An arginine in a loop near the start of the target, a phage tail protein, meets a phenylalanine, a threonine and a leucine of a 71-residue minibinder. Elsewhere the binder lays a short strand along the target's C-terminal strand, while two of its helices cross a surface of small nonpolar side chains and scattered aspartates.

Target sequence: MANITFNVALGRVASLAALPAANDALIAVPIETTGIVADSVMRDYDDLAALLAGASNEQTTMGRKTLTGVTVTVDDTNDRVAVDAADITWTAATGNAISAIVICYDPDTTGGTDADLIPLTKHDFAITPDSSDVTATVADFFRATSAA

Starting binder: MAYYDASGSAKQQRKNAEKILENTEDPEELAALHREFTKAAKAKDKEGMEEINKILKERFGIYLDPEFSQF

Predicted starting complex, target first:
Amino acid sequence: MANITFNVALGRVASLAALPAANDALIAVPIETTGIVADSVMRDYDDLAALLAGASNEQTTMGRKTLTGVTVTVDDTNDRVAVDAADITWTAATGNAISAIVICYDPDTTGGTDADLIPLTKHDFAITPDSSDVTATVADFFRATSAA
Amino acid sequence: MAYYDASGSAKQQRKNAEKILENTEDPEELAALHREFTKAAKAKDKEGMEEINKILKERFGIYLDPEFSQF
């Protein structure tokens, strides 16, 4: 298992994260260990509904989290753009074990369906909840660095 | 969580992010155009993606490369 960028969003992660829309958000979706598909299969899903209709299962007891503190940094010194956010905490986490977190772009948090959520990146994150708080440390969850 | 480095599209992603961060006129139209681009990408509609790109270039100075929406 590795970290991936989804093929549907491969060239758009930074622009989607930077959009100044009033009600959009980045959403963290925990994915259960049981049934999780290989990265080569997962990266081809075009939206969250398609991903969850496959063999992979959402861990709904922990539930989704809206990312806070999202920043997009254009760094001409290092020839890159980076997307960062605050650490993510699930308080008193319970339910089935997870193996990954998928970061999705939600164009409108006030409505819509999972078919409107665009998966951006998937990150290996393996924990079995035990009623303790779970924190995923975030340090630039996405970078695009120009080749030399 | 560790980052994923998508260097193949990096130059265009940097240019787009710079324009979006400095240009805030019509932010909801920009978001709507990204939404329409996503619909075209999901439908594997390269012609539709390029039509949206004409508007994105003219009005916002950005370009979403269809080669990096893989289909």

The structures and every effect on binding come from a structure prediction model, so they are plausible estimates rather than measurements. Substitutions are always in the binder. Each variant is built from and compared with the parent sequence, the best design so far, which changes only when a variant improves on it.

What happens with Q13N and R14A, neighbours in the binder's first helix?

The pair is predicted to destabilize the complex greatly. In the parent sequence, Q13 hydrogen-bonds to the backbone of target L10 and A14, and R14 forms salt bridges with target D76 and D79. Alanine cannot pair with those acids, a plausible cause, though the variant has no reliable modelled placement to confirm it.

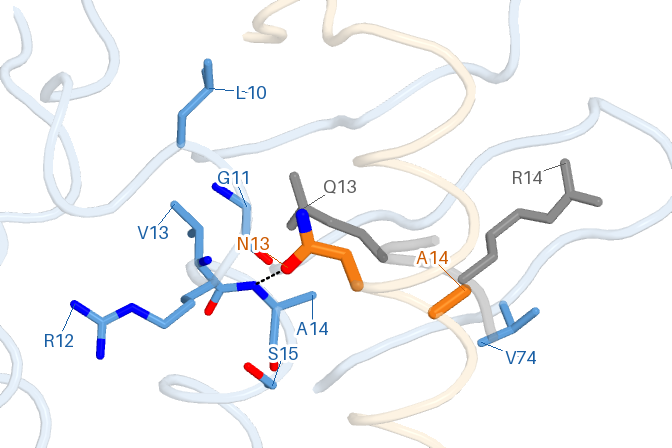
Q13N and R14A near target L10 to S15 and V74, with old side chains gray, new ones orange and target residues blue. The close-ups each come from a single predicted structure, whose polar contacts are dashed; the discussion ignores those that don't recur across predictions.

How does the binder fare with S9Y, R14V and F68Y?

This variant is predicted to destabilize the complex. V14 still rests against target R80 and V81, but the arginine's salt bridges and hydrogen bonds are gone. Y9 settles on target G11, and Y68 keeps the backbone bonds to target L10 and G11. Nonpolar contact seems a poor exchange for charge pairing, although R14V is not tested alone.

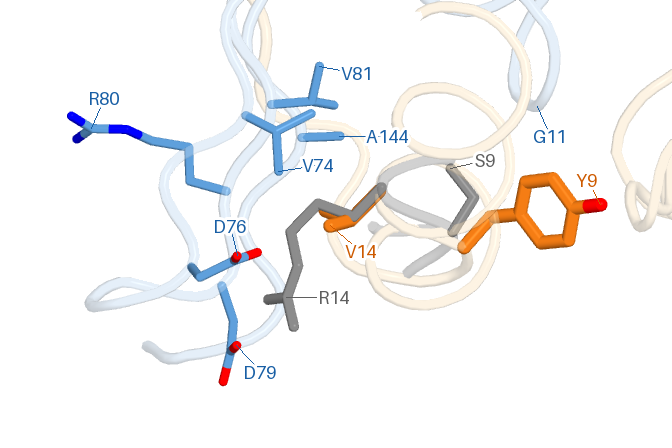
R14V and S9Y, with target G11, D76, D79, R80 and V81.

What do A2H, T24P and Q70K do in the binder's loops?

They leave predicted stability about the same, and the parent sequence stays. Position 2 bonds to target N3 and H123 through its backbone, which histidine does just as alanine does. Position 24 has no lasting contact either way, and K70 only grazes target N7, where Q70 rests.

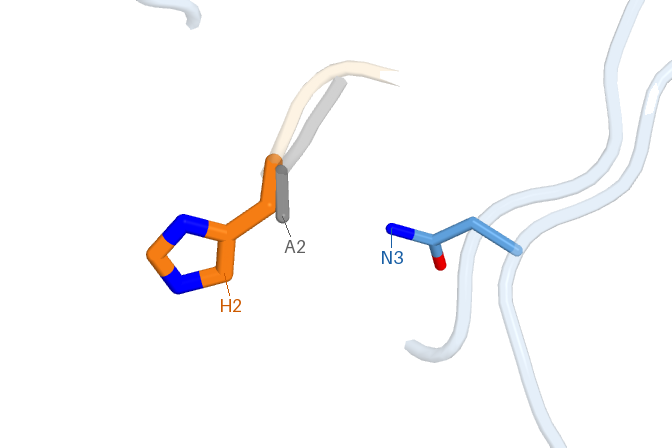
A2H beside target N3.

What comes of combining Y3Q, R14L and L64R?

Strong destabilization is predicted, with no dependable binding arrangement. The substitutions remove an aromatic ring from target F141, F142 and R143, take away the partner of target D76 and D79, and put a positive charge where leucine touches target R12. Any of these could contribute.

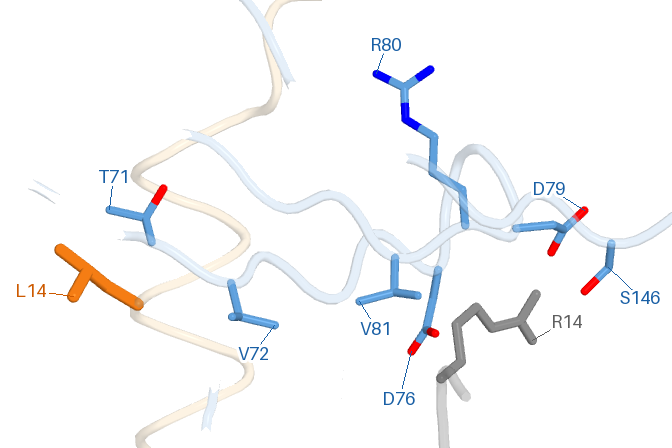
R14L laid onto the parent's pose, near target D76, D79, R80 and V81.

And M1T with R35Y and S69D?

These too are predicted to destabilize the complex severely, leaving the binder's position uncertain. The parent's M1 lies among target I101, I103, H123 and A136, a largely nonpolar patch that a short, polar threonine probably fills poorly. Replacing R35 beside target P107, or adding an acid at binder position 69, may also cost something.

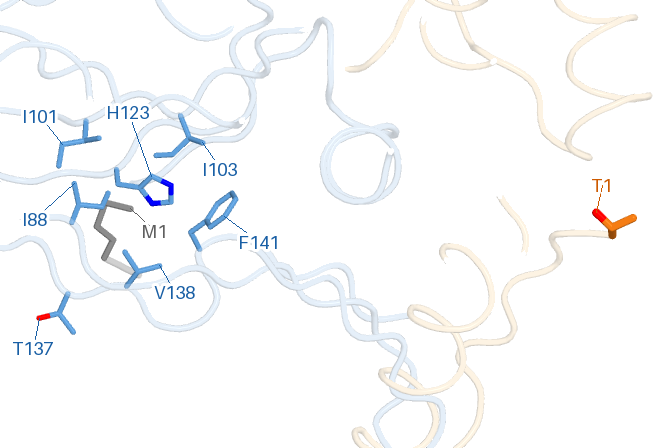
M1T superimposed on the parent's pose, among target I101, I103, H123 and T137.

How does the complex respond to D5E and P27A?

It is predicted to be heavily destabilized. Binder D5 hydrogen-bonds to target T145, and binder P27 sits against target P20. Glutamate keeps the charge but may overreach those bonds, while alanine gives up proline's rigidity early in the second helix. Without a trustworthy structure for the variant, both ideas remain guesses.

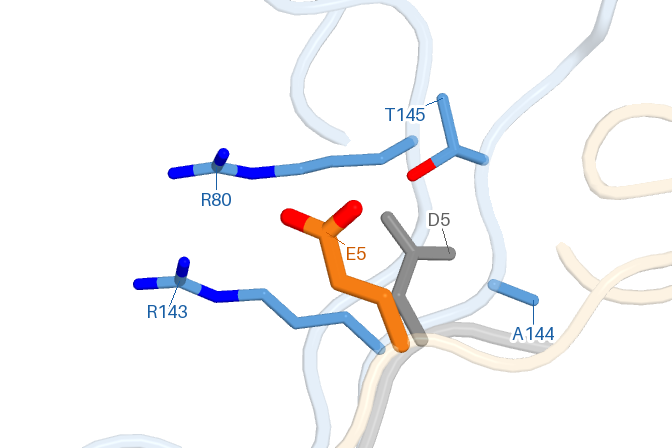
D5E with target R80, R143, A144 and T145.

What is the effect of A31K, L64Y and Q70K?

Together they are predicted to stabilize the complex, and this variant becomes the parent sequence. Where A31 hardly reaches the target, K31 lies along target A21 and P107 and hydrogen-bonds to the backbone of A22 and P107. Lysine suits such a gap, with a long nonpolar stem and a tip that donates to carbonyls. Y64 stays on target R12 and adds a hydrogen bond to target S15, while K70 touches target N7 and L10.

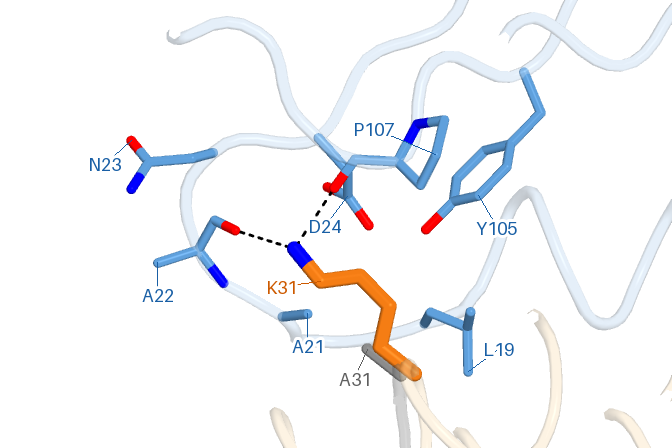
A31K near target L19, A21, A22 and P107.

What if R35K is paired with the reversal K70Q?

Predicted stability is essentially unchanged, so neither is kept. K35 still touches target P107 but lacks the parent's salt bridge to target D116, and Q70 makes no persistent contact. Both interactions appear dispensable, which suggests that the preceding gain owes more to A31K or L64Y.

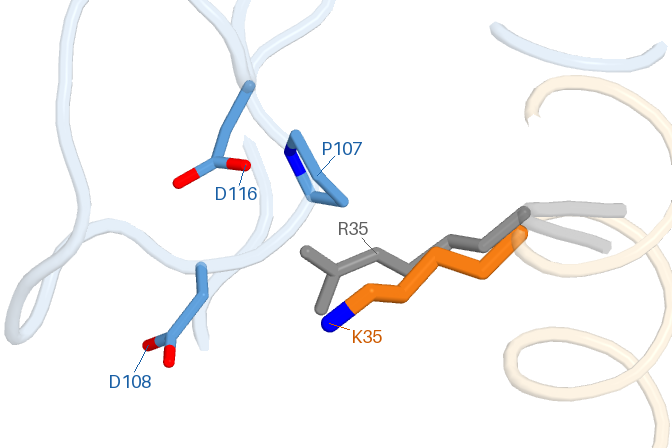
R35K with target P107, D108 and D116.

Where do L21Y, L30A and F37L lead?

They are predicted to destabilize the complex sharply, and no clear docking emerges. In the parent sequence, L21 covers target A18 and V72, L30 meets target L19, and F37 lies on target R12. Enlarging one hydrophobic side chain while shrinking the others may spoil the fit of both helices.

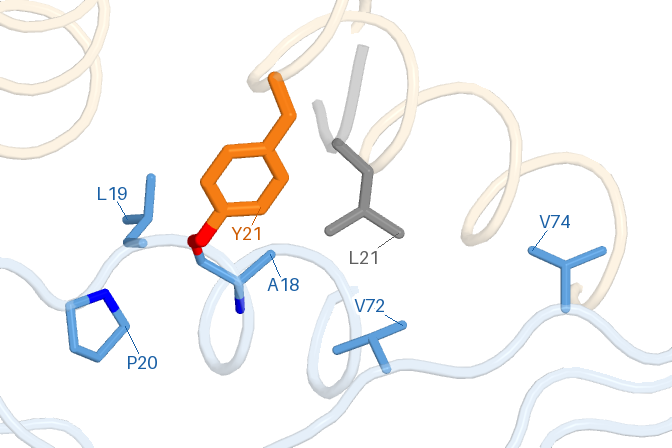
L21Y among target A18, L19, P20, V72 and V74.

How does Q13N behave alongside H34D?

The combination is predicted to stabilize the complex, and both substitutions are carried forward. D34 trades histidine's contacts with target L16 and L19 for a salt bridge with target R12. N13 hydrogen-bonds to the backbone of target L10, V13 and A14, whereas Q13 in this parent only leans on the surface. The shorter amide may match that backbone well. Credit cannot be divided, but R14A now looks the likelier culprit in the first variant.

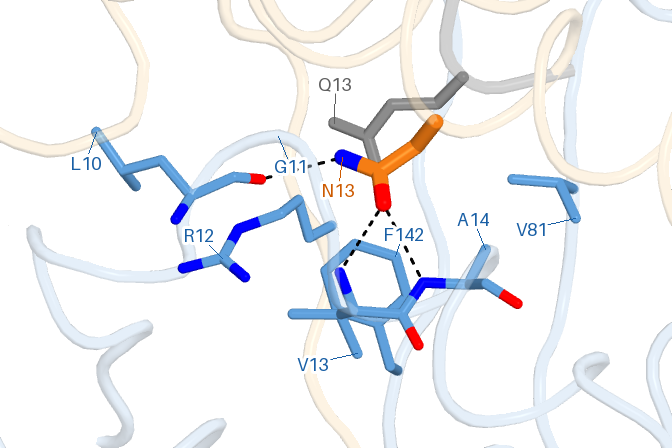
Q13N beside target L10, G11, V13, A14 and F142.

What about gaining one hydroxyl and losing another, with A17S and S69A?

The exchange is predicted to destabilize the complex. S17 gains a hydrogen bond to the backbone of target S15 but gives up alanine's contact with target A14, and A69 loses serine's bond to the backbone of target V8. A new hydrogen bond need not pay, since a hydroxyl must shed water to make it.

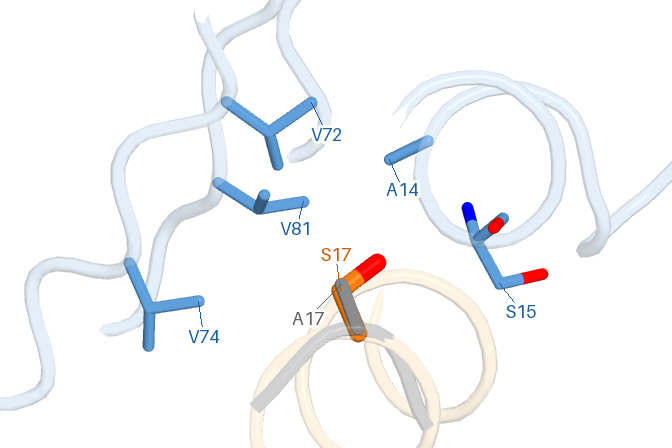
A17S with target A14, S15, V72, V74 and V81.

What results from A2H together with S9Y?

A large destabilization is predicted. H2 keeps the backbone bond to target N3 and adds one to H123, while Y9 touches target L10 without serine's hydrogen bond. Binder Y3 also shifts from target N3, I4 and T5 toward D140 and F141. Because A2H appears in an earlier neutral variant, suspicion leans toward S9Y, though the parent sequence has since changed.

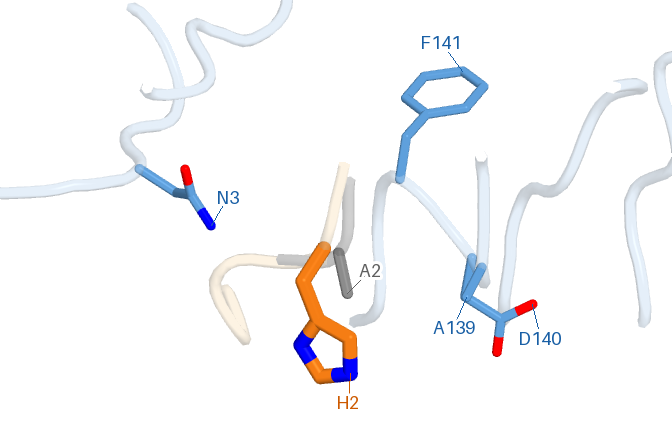
A2H near target N3, A139, D140 and F141.

How do M1Q, I20V and L21Q affect the interface?

They are predicted to destabilize it. Q1 loses methionine's hold on target I101 and H123, along with backbone bonds to target T137 and A139. Q21 replaces nonpolar contact with target A18 and V72 by a hydrogen bond to the V72 backbone. V20 keeps isoleucine's contacts, so the polar glutamines are the more probable cause.

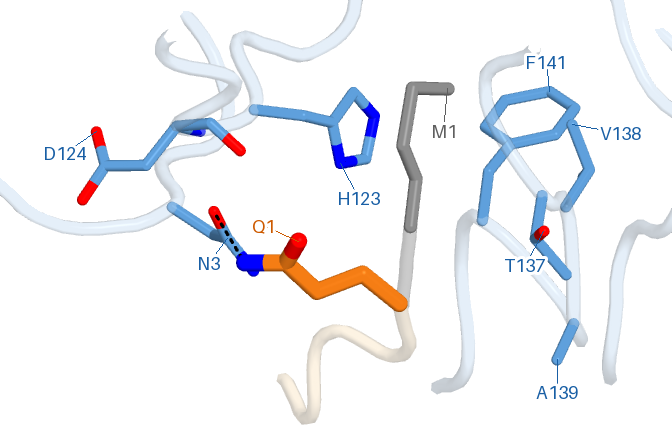
M1Q with target N3, H123, T137 and A139.

What does I20V do in company with T24P and F37W?

This set is predicted to stabilize the complex and enters the parent sequence. V20 touches target L19 as well as S15 and A18. P24 and W37 keep their predecessors' partners, target P20 and R12. Proline may stiffen the loop between the helices, and tryptophan offers the arginine a broader aromatic face, but the contacts change too little to explain the gain.

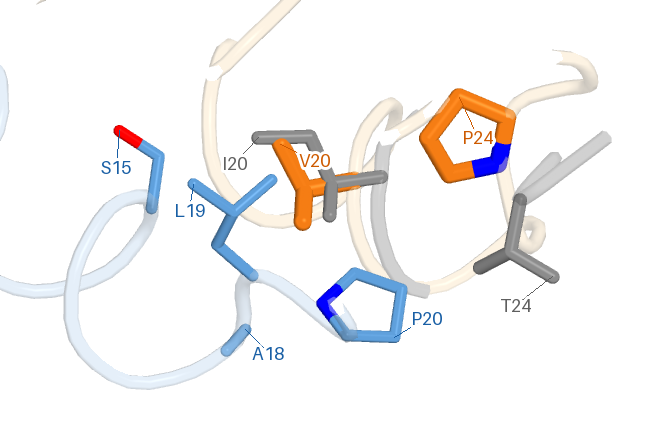
I20V and T24P beside target S15, A18, L19 and P20.

What follows from the larger side chains of Y3W and A17H?

The prediction is a greatly destabilized complex with no settled geometry. The parent's Y3 fits against target N3, I4, T5 and F142 while its backbone pairs with target D140 and R143, and binder A17 sits directly on target A14. Either site may lack room for more bulk.

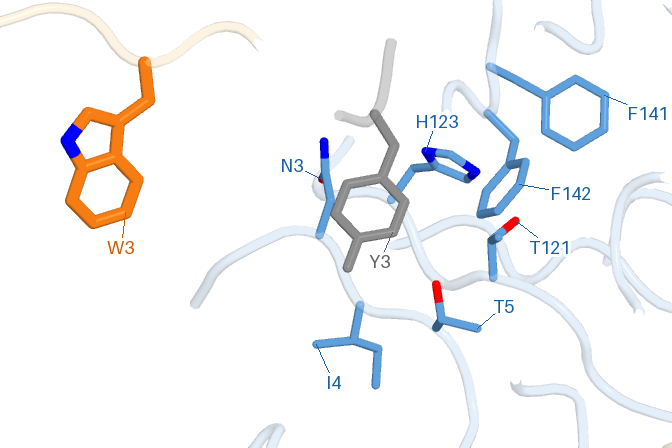
Y3W overlaid on the parent's pose, with target N3, I4, T5 and F142.

How do A17V, K31R and Y64R play out?

They are predicted to destabilize the complex by a wide margin. R64 brings its positive charge close to target R12, a likely repulsion. R31 finds a salt bridge with target D24 and a bond to the P20 backbone, but abandons lysine's bonds to target A22 and P107. V17 adds contact with target V72. New contacts alone evidently do not ensure a better prediction.

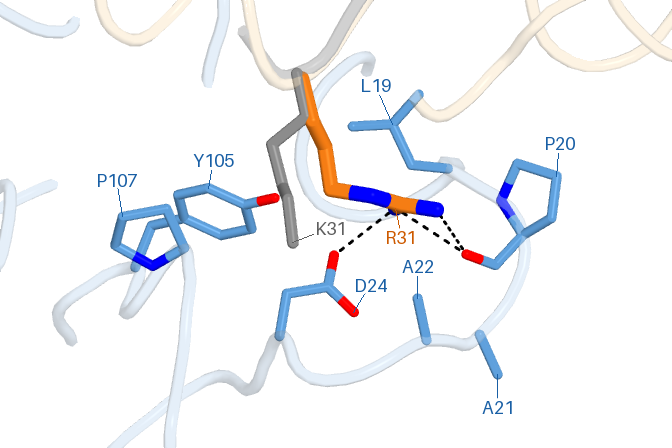
K31R among target L19, P20, A22, D24 and P107.

What happens with M1T, R14S and Y64E?

Substantial destabilization is predicted, and the binder cannot be placed reliably. Glutamate might in principle attract target R12, but the variant also removes the methionine from target I101 and I103 and the arginine from target D76 and D79. Those losses could hide any benefit at binder position 64.

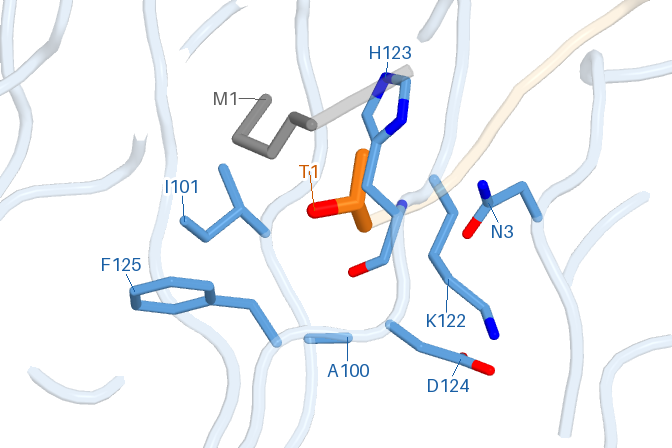
M1T laid onto the parent's pose, near target N3, I101 and H123.

The best design overall carries Q13N, I20V, T24P, A31K, H34D, F37W, L64Y and Q70K. Together they are predicted to stabilize the complex greatly relative to the start, with a well-defined modelled interface.

Final binder: MAYYDASGSAKQNRKNAEKVLENPEDPEELKALDREWTKAAKAKDKEGMEEINKILKERFGIYYDPEFSKF

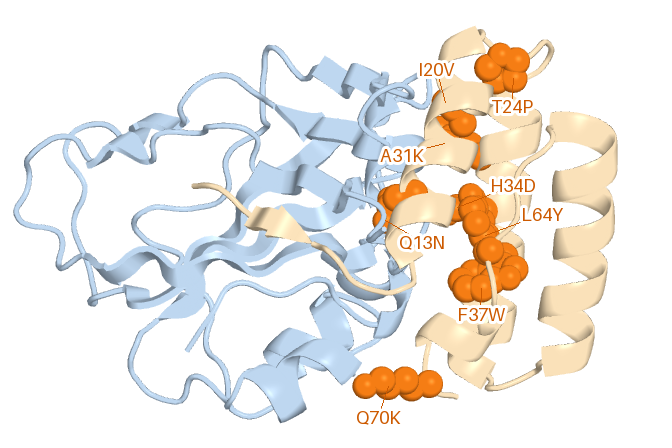
The whole final complex, with the target pale blue, the binder pale orange and side chains that differ from the start as orange spheres.

What, then, does this target want from a binder?

The predictions favor surrounding target R12 with an acid at binder position 34, aromatic rings at 37 and 64, and a hydrogen-bonding threonine at 38. They also favor arginine at binder position 14, facing target D76 and D79, since every variant that replaces it fares worse. Exposed target backbone suits donors of matching reach, namely asparagine at binder position 13 and lysine at 31.

On the binder's N-terminal segment, the preferred residues are M1 for the nonpolar patch, then Y3 and D5 in the strand that pairs with the target. Along its helices, a small A17 and hydrophobic V20, L21 and L30 suit target A14, A18, L19 and V72. Binder positions 35 and 70 seem to tolerate modest changes.

The predictions disfavor polar replacements at binder positions 1 and 21, extra bulk at 3, 9 and 17, and positive charge beside target R12. Because every variant combines substitutions, each of these preferences is an inference from the pattern as a whole.